The target is an ArsR/SmtB family transcription factor from Streptomyces.

Target sequence: MKSEDQQARRAGELLPQPDVAEIDLVKVMHALGDSTRMHLFRTFAETGLQCDCSSERLGLSHLHKSTVSHHLRILRESGLTSTWAVGRNRYVELRRDDLESRFPGLVEVLLSSGTA

Starting binder sequence: HIDWGDFSDRITRLLRQLRKAAKGDPPARKIVDIAQKIFEEVRRQSDDDDEDSAEEFRRRFAEAAREYRDGSSAAERFFASLEHTILLLLSAQ

The two are predicted to dock like this:
């Protein structure tokens, strides 16, 4: 599954996202100020590259596809994630190295909010 | 039941990293400073009652978020995200 997703991404087109230097803290925290987007952020941190091929893969079977797409767009536009479009599918991953470069130590703290 | 020592350590680390990340961003820095001030005030008052102190911090920060009027929806959302993170720390398991 994961290696198939990485191969499929190679065929995809990277959707618009902010450059690393343009990633803005207020926009990042706004994107994370929603329980669904916080869930997605944690999911991508755990899984790496993920396909939105079904809401079940994202743990969001209870939401319409258009709602999931909206959340993924907000994450992309904030600079938290990169998205590649392959046909109707979106392949998404956390921009972990970019976020670490822009805000050293922040992602770790946001992900370890319960434990060290 | 919230262990105040553990909660206090988590909030300290979060606010430290957010203050660092907000360098050069005055609106974000102001919000972090508000959270820091409330946290320090609650910490000073908290030696005798761990459960009340964590909830008191949450309550005061939520009130500050409702009273904050920057005119920017991004700033309001940042407040909400920080409040949400605090709630996650209070319910950590």
């Amino acid at each position: 599954m994961k290696s198939e997703d990485q191969q499929a991404r190679r065929a995809g087109e990277l959707l618009p996202q902010p450059d690393v230097a343009e990633i803005d803290l207020v926009k990042v925290m706004h994107a994370l100020g929603d329980s669904t987007r916080m869930h997605l952020f944690r999911t991508f941190a755990e899984t790496g590259l993920q396909c939105d091929c079904s809401s079940e893969r994202l743990g969001l079977s209870h939401l319409h596809k258009s709602t999931v797409s909206h959340h993924l767009r907000i994450l992309r536009e904030s600079g938290l994630t990169s998205t590649w479009a392959v046909g109707r599918n979106r392949y998404v991953e956390l921009r972990r190295d970019d976020l670490e470069s822009r805000f050293p130590g922040l992602v770790e703290v946001l992900l370890s909010s319960g434990t060290a | 039941h919230i262990d105040w020592g553990d909660f206090s350590d988590r909030i300290t680390r979060l606010l430290r990293q957010l203050r660092k990340a907000a360098k050069g961003d005055p609106p974000a820095r102001k919000i972090v400073d508000i959270a820091q001030k409330i946290f320090e005030e609650v910490r000073r008052q908290s030696d005798d009652d761990d459960e009340d102190s964590a909830e008191e911090f949450r309550r005061r920060f939520a009130e500050a978020a409702r009273e904050y009027r920057d005119g920017s929806s991004a700033a309001e959302r940042f407040f909400a995200s920080l409040e949400h993170t605090i709630l996650l720390l209070l319910s950590a398991q």

All structures and binding outcomes here come from computational prediction, not from measurement.

## Step 1: position 14

Changing L to A at position 14, in the binder's first helix, makes predicted binding much weaker than for the starting design, which remains the parent. L14 packs against target V109, and the mutant cannot be placed with confidence. Alanine is probably too short to maintain this hydrophobic contact.

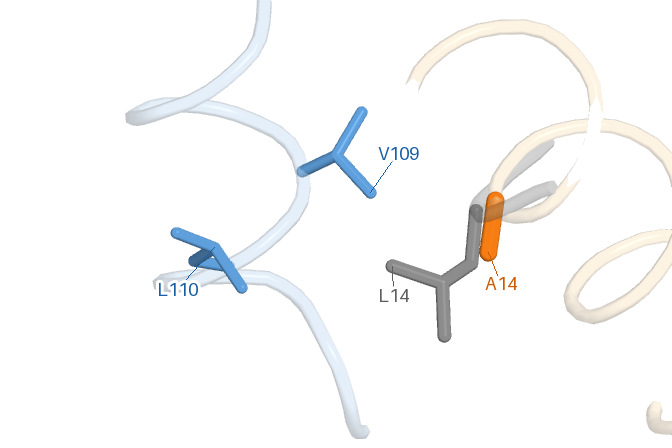
L to A at position 14, overlaid on the parent's pose near target V109 and L110, with the old side chain gray, the new one orange and target residues blue. In every panel, a dashed line is a polar contact in that particular model; only those that persist from model to model count as bonds in the text.

## Step 2: positions 14 and 77

L to M at position 14 with R to A at position 77 is strongly disfavored by the calculation. No reliable pose emerges. Flexible methionine may fit target V109 less well than leucine, but removing binder R77 could also matter, although it has no stable target contact.

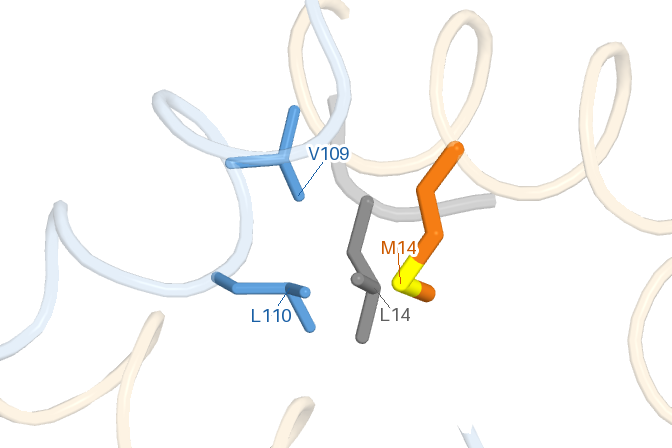
L to M at position 14, with target V109 and L110.

## Step 3: position 81

With S to L at position 81, computed binding goes down sharply. This serine in the binder's fourth helix only grazes target M29 and G33. The mutant's placement is uncertain, but a branched hydrophobic side chain may crowd the target helix here.

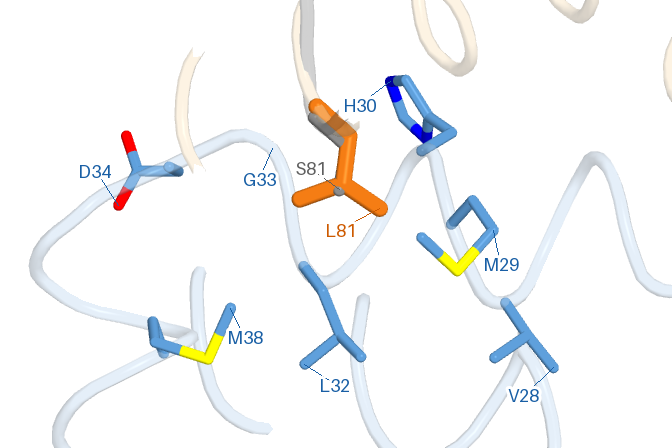
S to L at position 81, overlaid on the parent's pose near target M29, H30 and G33.

## Step 4: position 85

T to F at position 85 gives a better predicted binder, which becomes the parent. Threonine only brushes target M38, whereas phenylalanine packs against target M29, L32, L110 and S113. The ring appears to fill a largely hydrophobic space that threonine leaves open. Binder R10 also gains a hydrogen bond to the backbone of target S112.

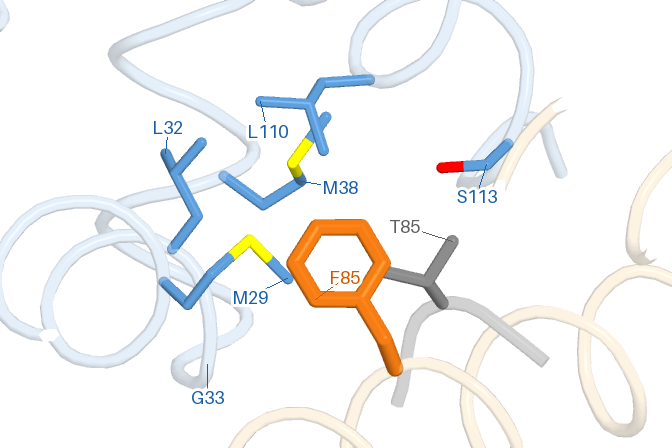
T to F at position 85, with target M29, L32, M38, L110 and S113.

## Step 5: positions 14 and 84

For L to F at position 14 plus H to S at position 84, the predicted effect is negative. Binder F14 reaches target M29 and L110 as well as V109, and S84 keeps the histidine's contact with target G33. However, binder R10 loses its backbone hydrogen bond. That may outweigh the added packing, though neither mutation can be blamed individually.

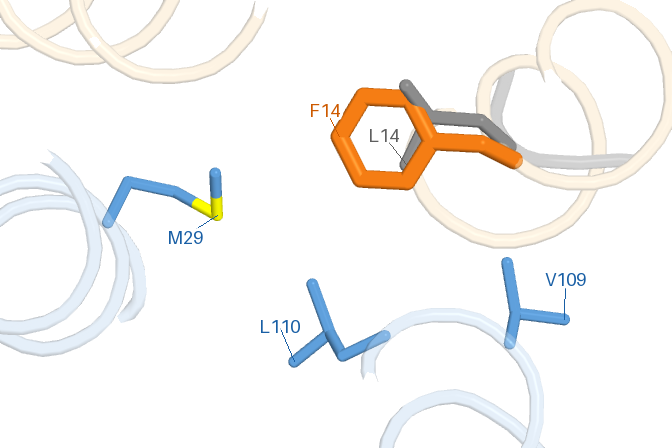
L to F at position 14, with target M29, V109 and L110.

## Step 6: positions 25, 85 and 89

D to Y at position 25, F to L at position 85 and L to W at position 89 make a much poorer predicted binder. In the binder's loop, Y25 removes a like-charge pairing with target D24 and hydrogen bonds to target R102. But the pose shifts: binder L85 retains only target M29, and W89 hardly reaches target S113, against which the leucine packs. The lost packing plausibly dominates.

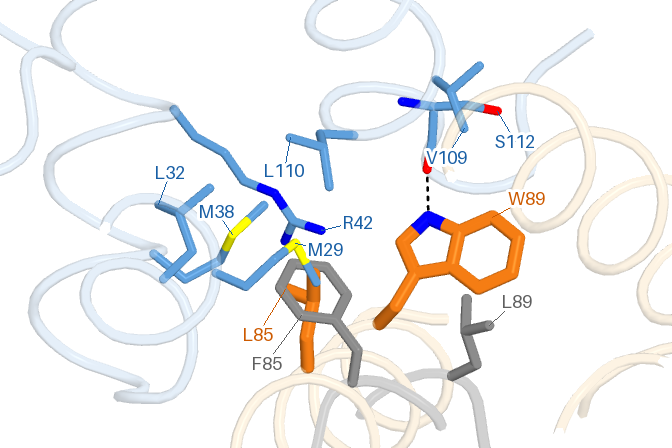
F to L at position 85 and L to W at position 89, with target M29, L32, M38 and L110.

## Step 7: positions 84 and 85

H to A at position 84 together with F to V at position 85 sends computed binding far down. In the parent, binder H84 rests on target G33 and F85 fills the space by target M29, L32 and L110. The mutant has no dependable pose, perhaps because both neighbors shrink with nothing to compensate.

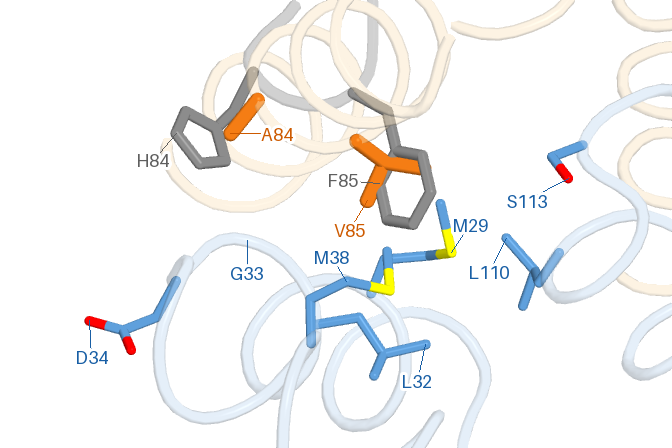
H to A at position 84 and F to V at position 85, with target M29, L32, G33 and L110.

## Step 8: positions 21, 78 and 81

The calculation strongly disfavors A to D at position 21, F to Q at position 78 and S to P at position 81 in combination. The original residues cover target L25, V26, M29 and F103, and the mutant finds no convincing pose. Any of the changes could be responsible: aspartate and glutamine bring polar groups to a hydrophobic surface, and proline can disrupt the binder's helix.

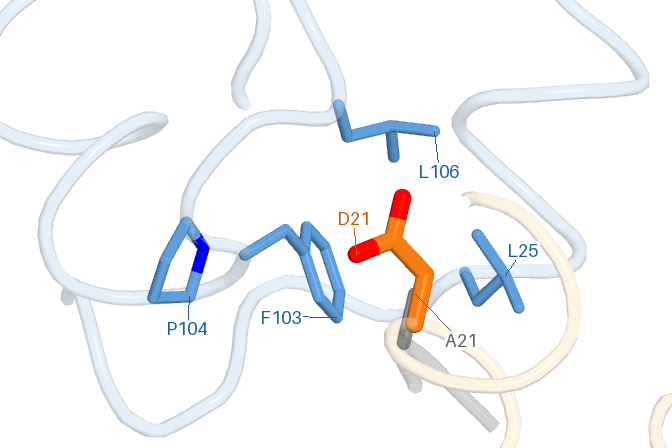
A to D at position 21, overlaid on the parent's pose near target L25, F103 and L106.

## Step 9: position 10

After R to L at position 10, predicted binding is weaker. Leucine packs against target S112 but cannot reproduce arginine's hydrogen bond to its backbone, and binder Q17 loses contact with target V109. The polar link seems to help hold the first helix in this parent.

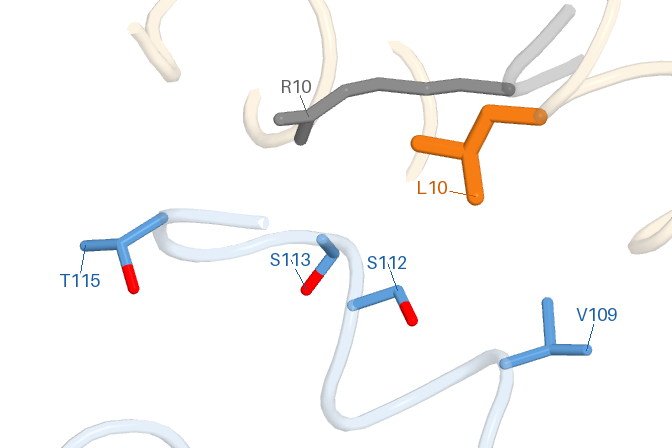
R to L at position 10, with target V109, S112 and S113.

## Step 10: position 21

A to G at position 21 has a large negative predicted effect. Binder A21 nestles against target L25 and F103, and without its methyl group the model cannot settle on a pose. Glycine probably costs both packing and helix stability.

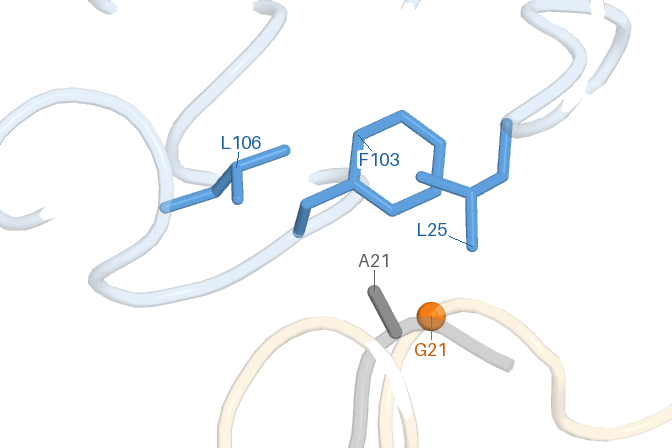
A to G at position 21, with target L25, F103 and L106.

## Step 11: positions 20 and 78

With K to R at position 20 and F to L at position 78, predicted binding is much weaker. Binder R20 loses the lysine's faint contact with target P104. L78 keeps target M29 but gives up L25 and V26, and new packing of binder R13 on target V109 does not compensate. Losing the broad aromatic ring is the likelier cause.

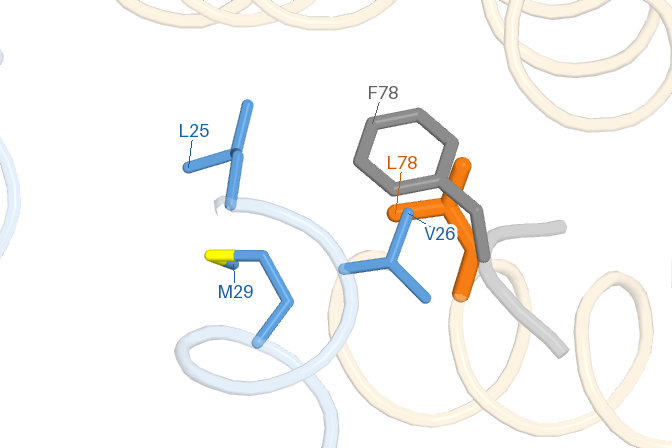
F to L at position 78, with target L25, V26 and M29.

## Step 12: position 81

S to D at position 81 is heavily disfavored by the calculation. Binder S81 packs against target M29, while the mutant's pose is unresolved. This parent may be unable to accommodate a charge beside the methionine, but the contacts do not establish why.

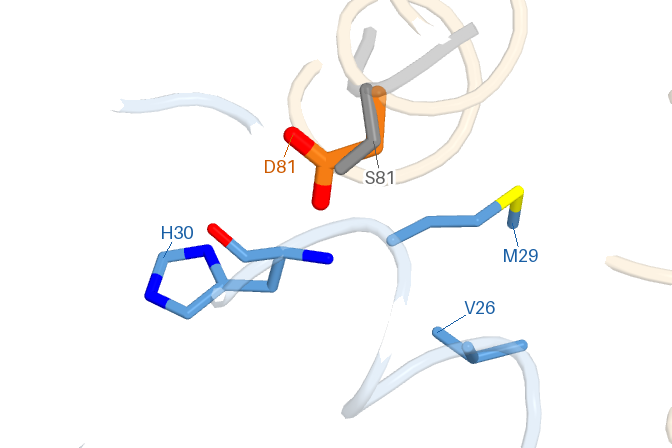
S to D at position 81, with target V26, M29 and H30.

## Step 13: positions 14, 85 and 89

Combining L to F at position 14, F to V at position 85 and L to M at position 89 makes predicted binding stronger, and all three are carried forward. Binder F14 adds target L110 to its V109 contact, while V85 keeps target M29 and L32 but releases L110 and S113. Binder M89 trades target S113 for light contacts with M38, R42, V109 and L110, and binder L88 gains packing on target M38.

F14 and V85 each appear in earlier disfavored combinations. One reading is that they complement each other, with the ring at 14 taking space near target L110 that position 85 vacates.

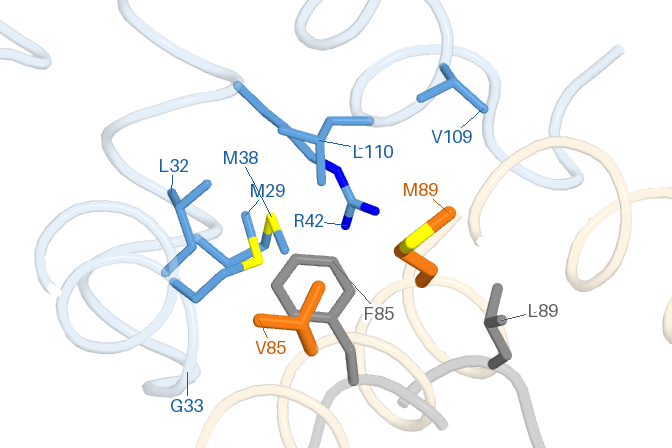
F to V at position 85 and L to M at position 89, with target M29, L32, M38, R42 and L110.

## Step 14: positions 14, 18 and 81

Computed binding goes down steeply with F to Q at position 14, L to F at position 18 and S to W at position 81. No trustworthy pose remains. Glutamine may be too polar for target V109 and L110, while the two new rings may overfill the region around target L25 and M29.

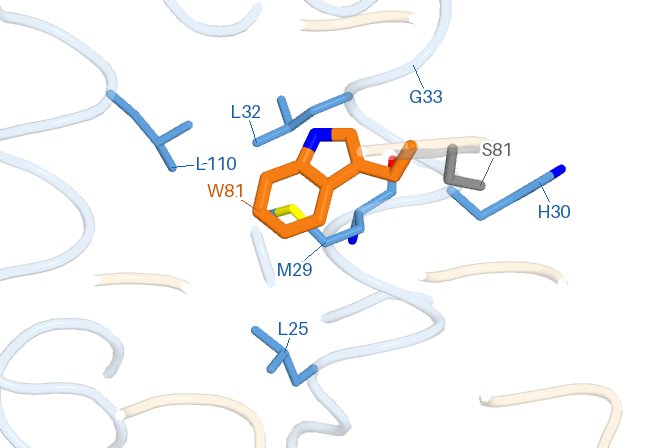
S to W at position 81, overlaid on the parent's pose near target M29, H30 and G33.

## Step 15: positions 7 and 17

The predicted effect of F to K at position 7 and Q to I at position 17 is positive, making this the new parent. Neither residue at position 7 touches the target consistently. Binder I17 keeps target G105 and V109 and adds L106, so a better hydrophobic match is plausible, though not tested alone.

Binder R10 gains hydrogen bonds to the backbone of target V109 and L110, and binder R13 forms a salt bridge with target E108. Binder L88 loses contact with target G33.

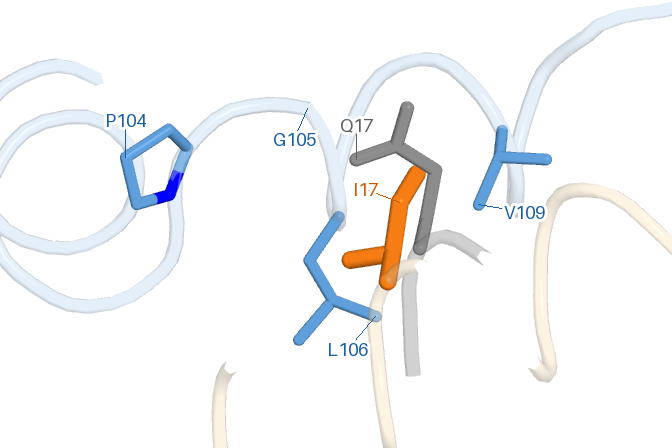
Q to I at position 17, with target G105, L106 and V109.

## Step 16: position 23

K to A at position 23 leaves predicted binding about the same, and the parent stays. This binder loop position makes no lasting target contact either way. Binder R10 loses its backbone hydrogen bonds, suggesting that they are dispensable here.

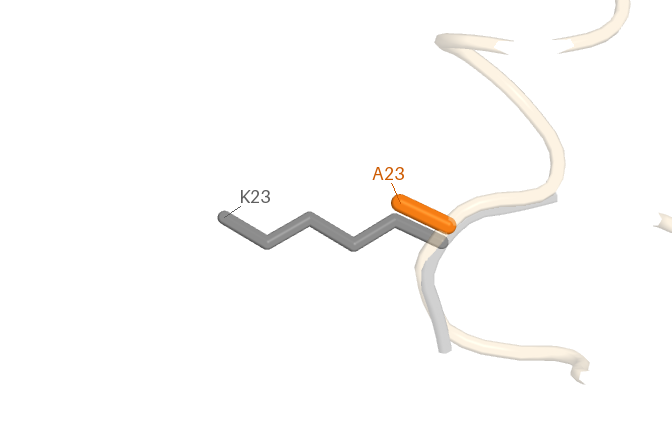
K to A at position 23, with no target residue near enough to draw.

## Step 17: positions 10, 18 and 81

R to L at position 10, L to V at position 18 and S to D at position 81 are together neutral in the calculation, and are not kept. Binder L10 exchanges backbone hydrogen bonds for packing on target V109, S112 and S113, and removes a like charge near target R42. Binder V18 keeps target L25 but loses M29, while M89 gains target S113.

Binder D81 still touches target M29, and also packs against and hydrogen bonds to target H30. The contrast with steps 9 and 12 suggests that these substitutions depend on the surrounding interface.

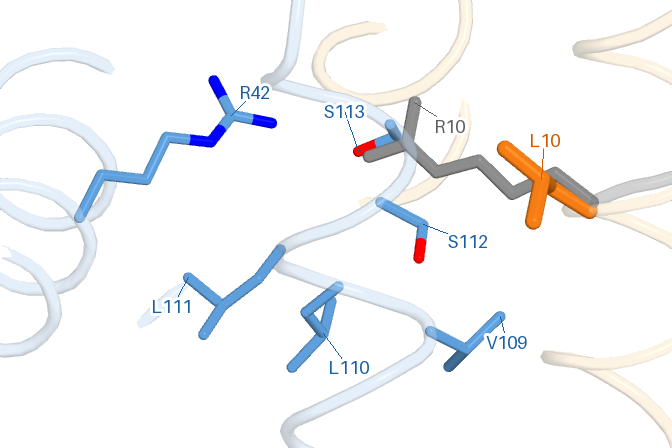
R to L at position 10, with target R42, V109, S112 and S113.

## Step 18: positions 4, 36 and 81

Computed binding holds roughly level with W to F at position 4, Q to S at position 36 and S to D at position 81, so the parent is retained. Binder positions 4 and 36 have no regular target contact before or after. D81 again hydrogen bonds to target H30, which may offset the cost of a charge beside target M29.

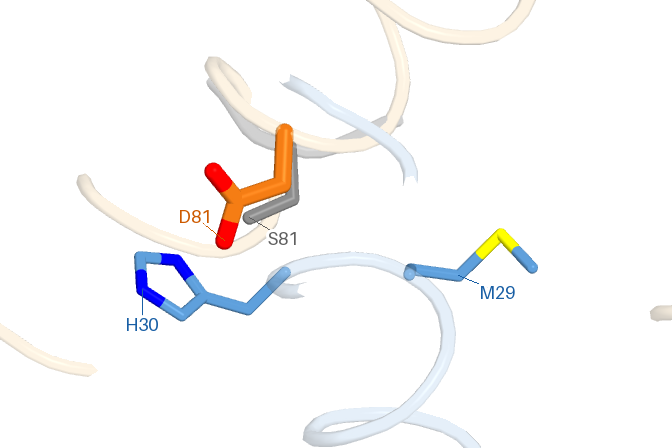
S to D at position 81, with target M29 and H30.

## Step 19: positions 10 and 84

R to L at position 10 with H to A at position 84 gives a comparable predicted binder, which does not replace the parent. Binder L10 again packs on target V109, S112 and S113. A84 still touches target G33 but lacks histidine's hydrogen bond to its backbone, and binder R13 loses its salt bridge. New packing and reduced repulsion from target R42 may balance these polar losses.

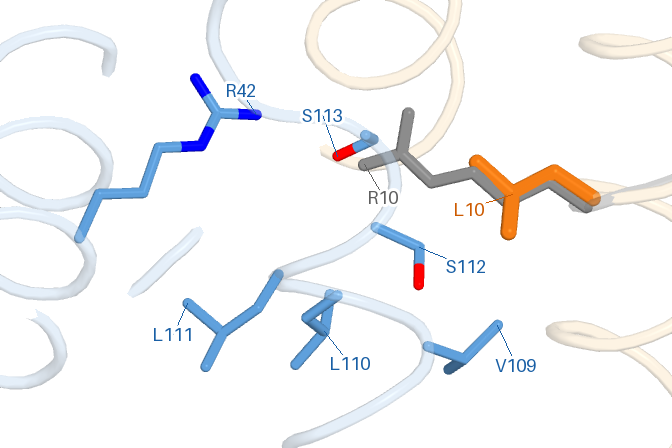
R to L at position 10, with target R42, V109, L110, S112 and S113.

## The resulting design

The best design comes from step 15. It has a confidently modelled interface and much stronger predicted binding than the start, from which it differs by K7, F14, I17, V85 and M89.

Final binder sequence: HIDWGDKSDRITRFLRILRKAAKGDPPARKIVDIAQKIFEEVRRQSDDDDEDSAEEFRRRFAEAAREYRDGSSAAERFFASLEHVILLMLSAQ

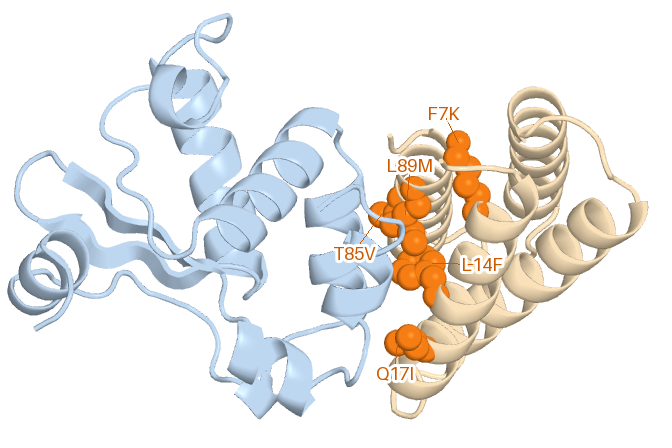
The whole final complex, with the target pale blue, the binder pale orange and side chains that differ from the start as orange spheres.

## What the target wants

The predictions favor a hydrophobic face built from the binder's first and fourth helices. On the first, F14 and I17 cover target L106 and V109, with F14 also reaching M29 and L110. Binder L18 meets target L25 and M29, and the small A21 fits against target L25 and F103.

On the fourth helix, the calculation favors aromatic F78 over target V26 and M29, with hydrophobic residues at 85, 88 and 89 meeting target M29, L32, M38 and L110. Sizes seem best chosen together: F85 is favored alongside L14, and V85 alongside F14 and M89.

Polar contacts from binder R10, R13 and H84 appear less essential once this packing is in place. Serine is the most consistent choice at 81, with aspartate tolerated only in variants of the final parent. The predictions argue against alanine at 14, glycine at 21 and bulk at 81 and, less directly, against shrinking F78 or putting polar side chains at 14, 21 or 78.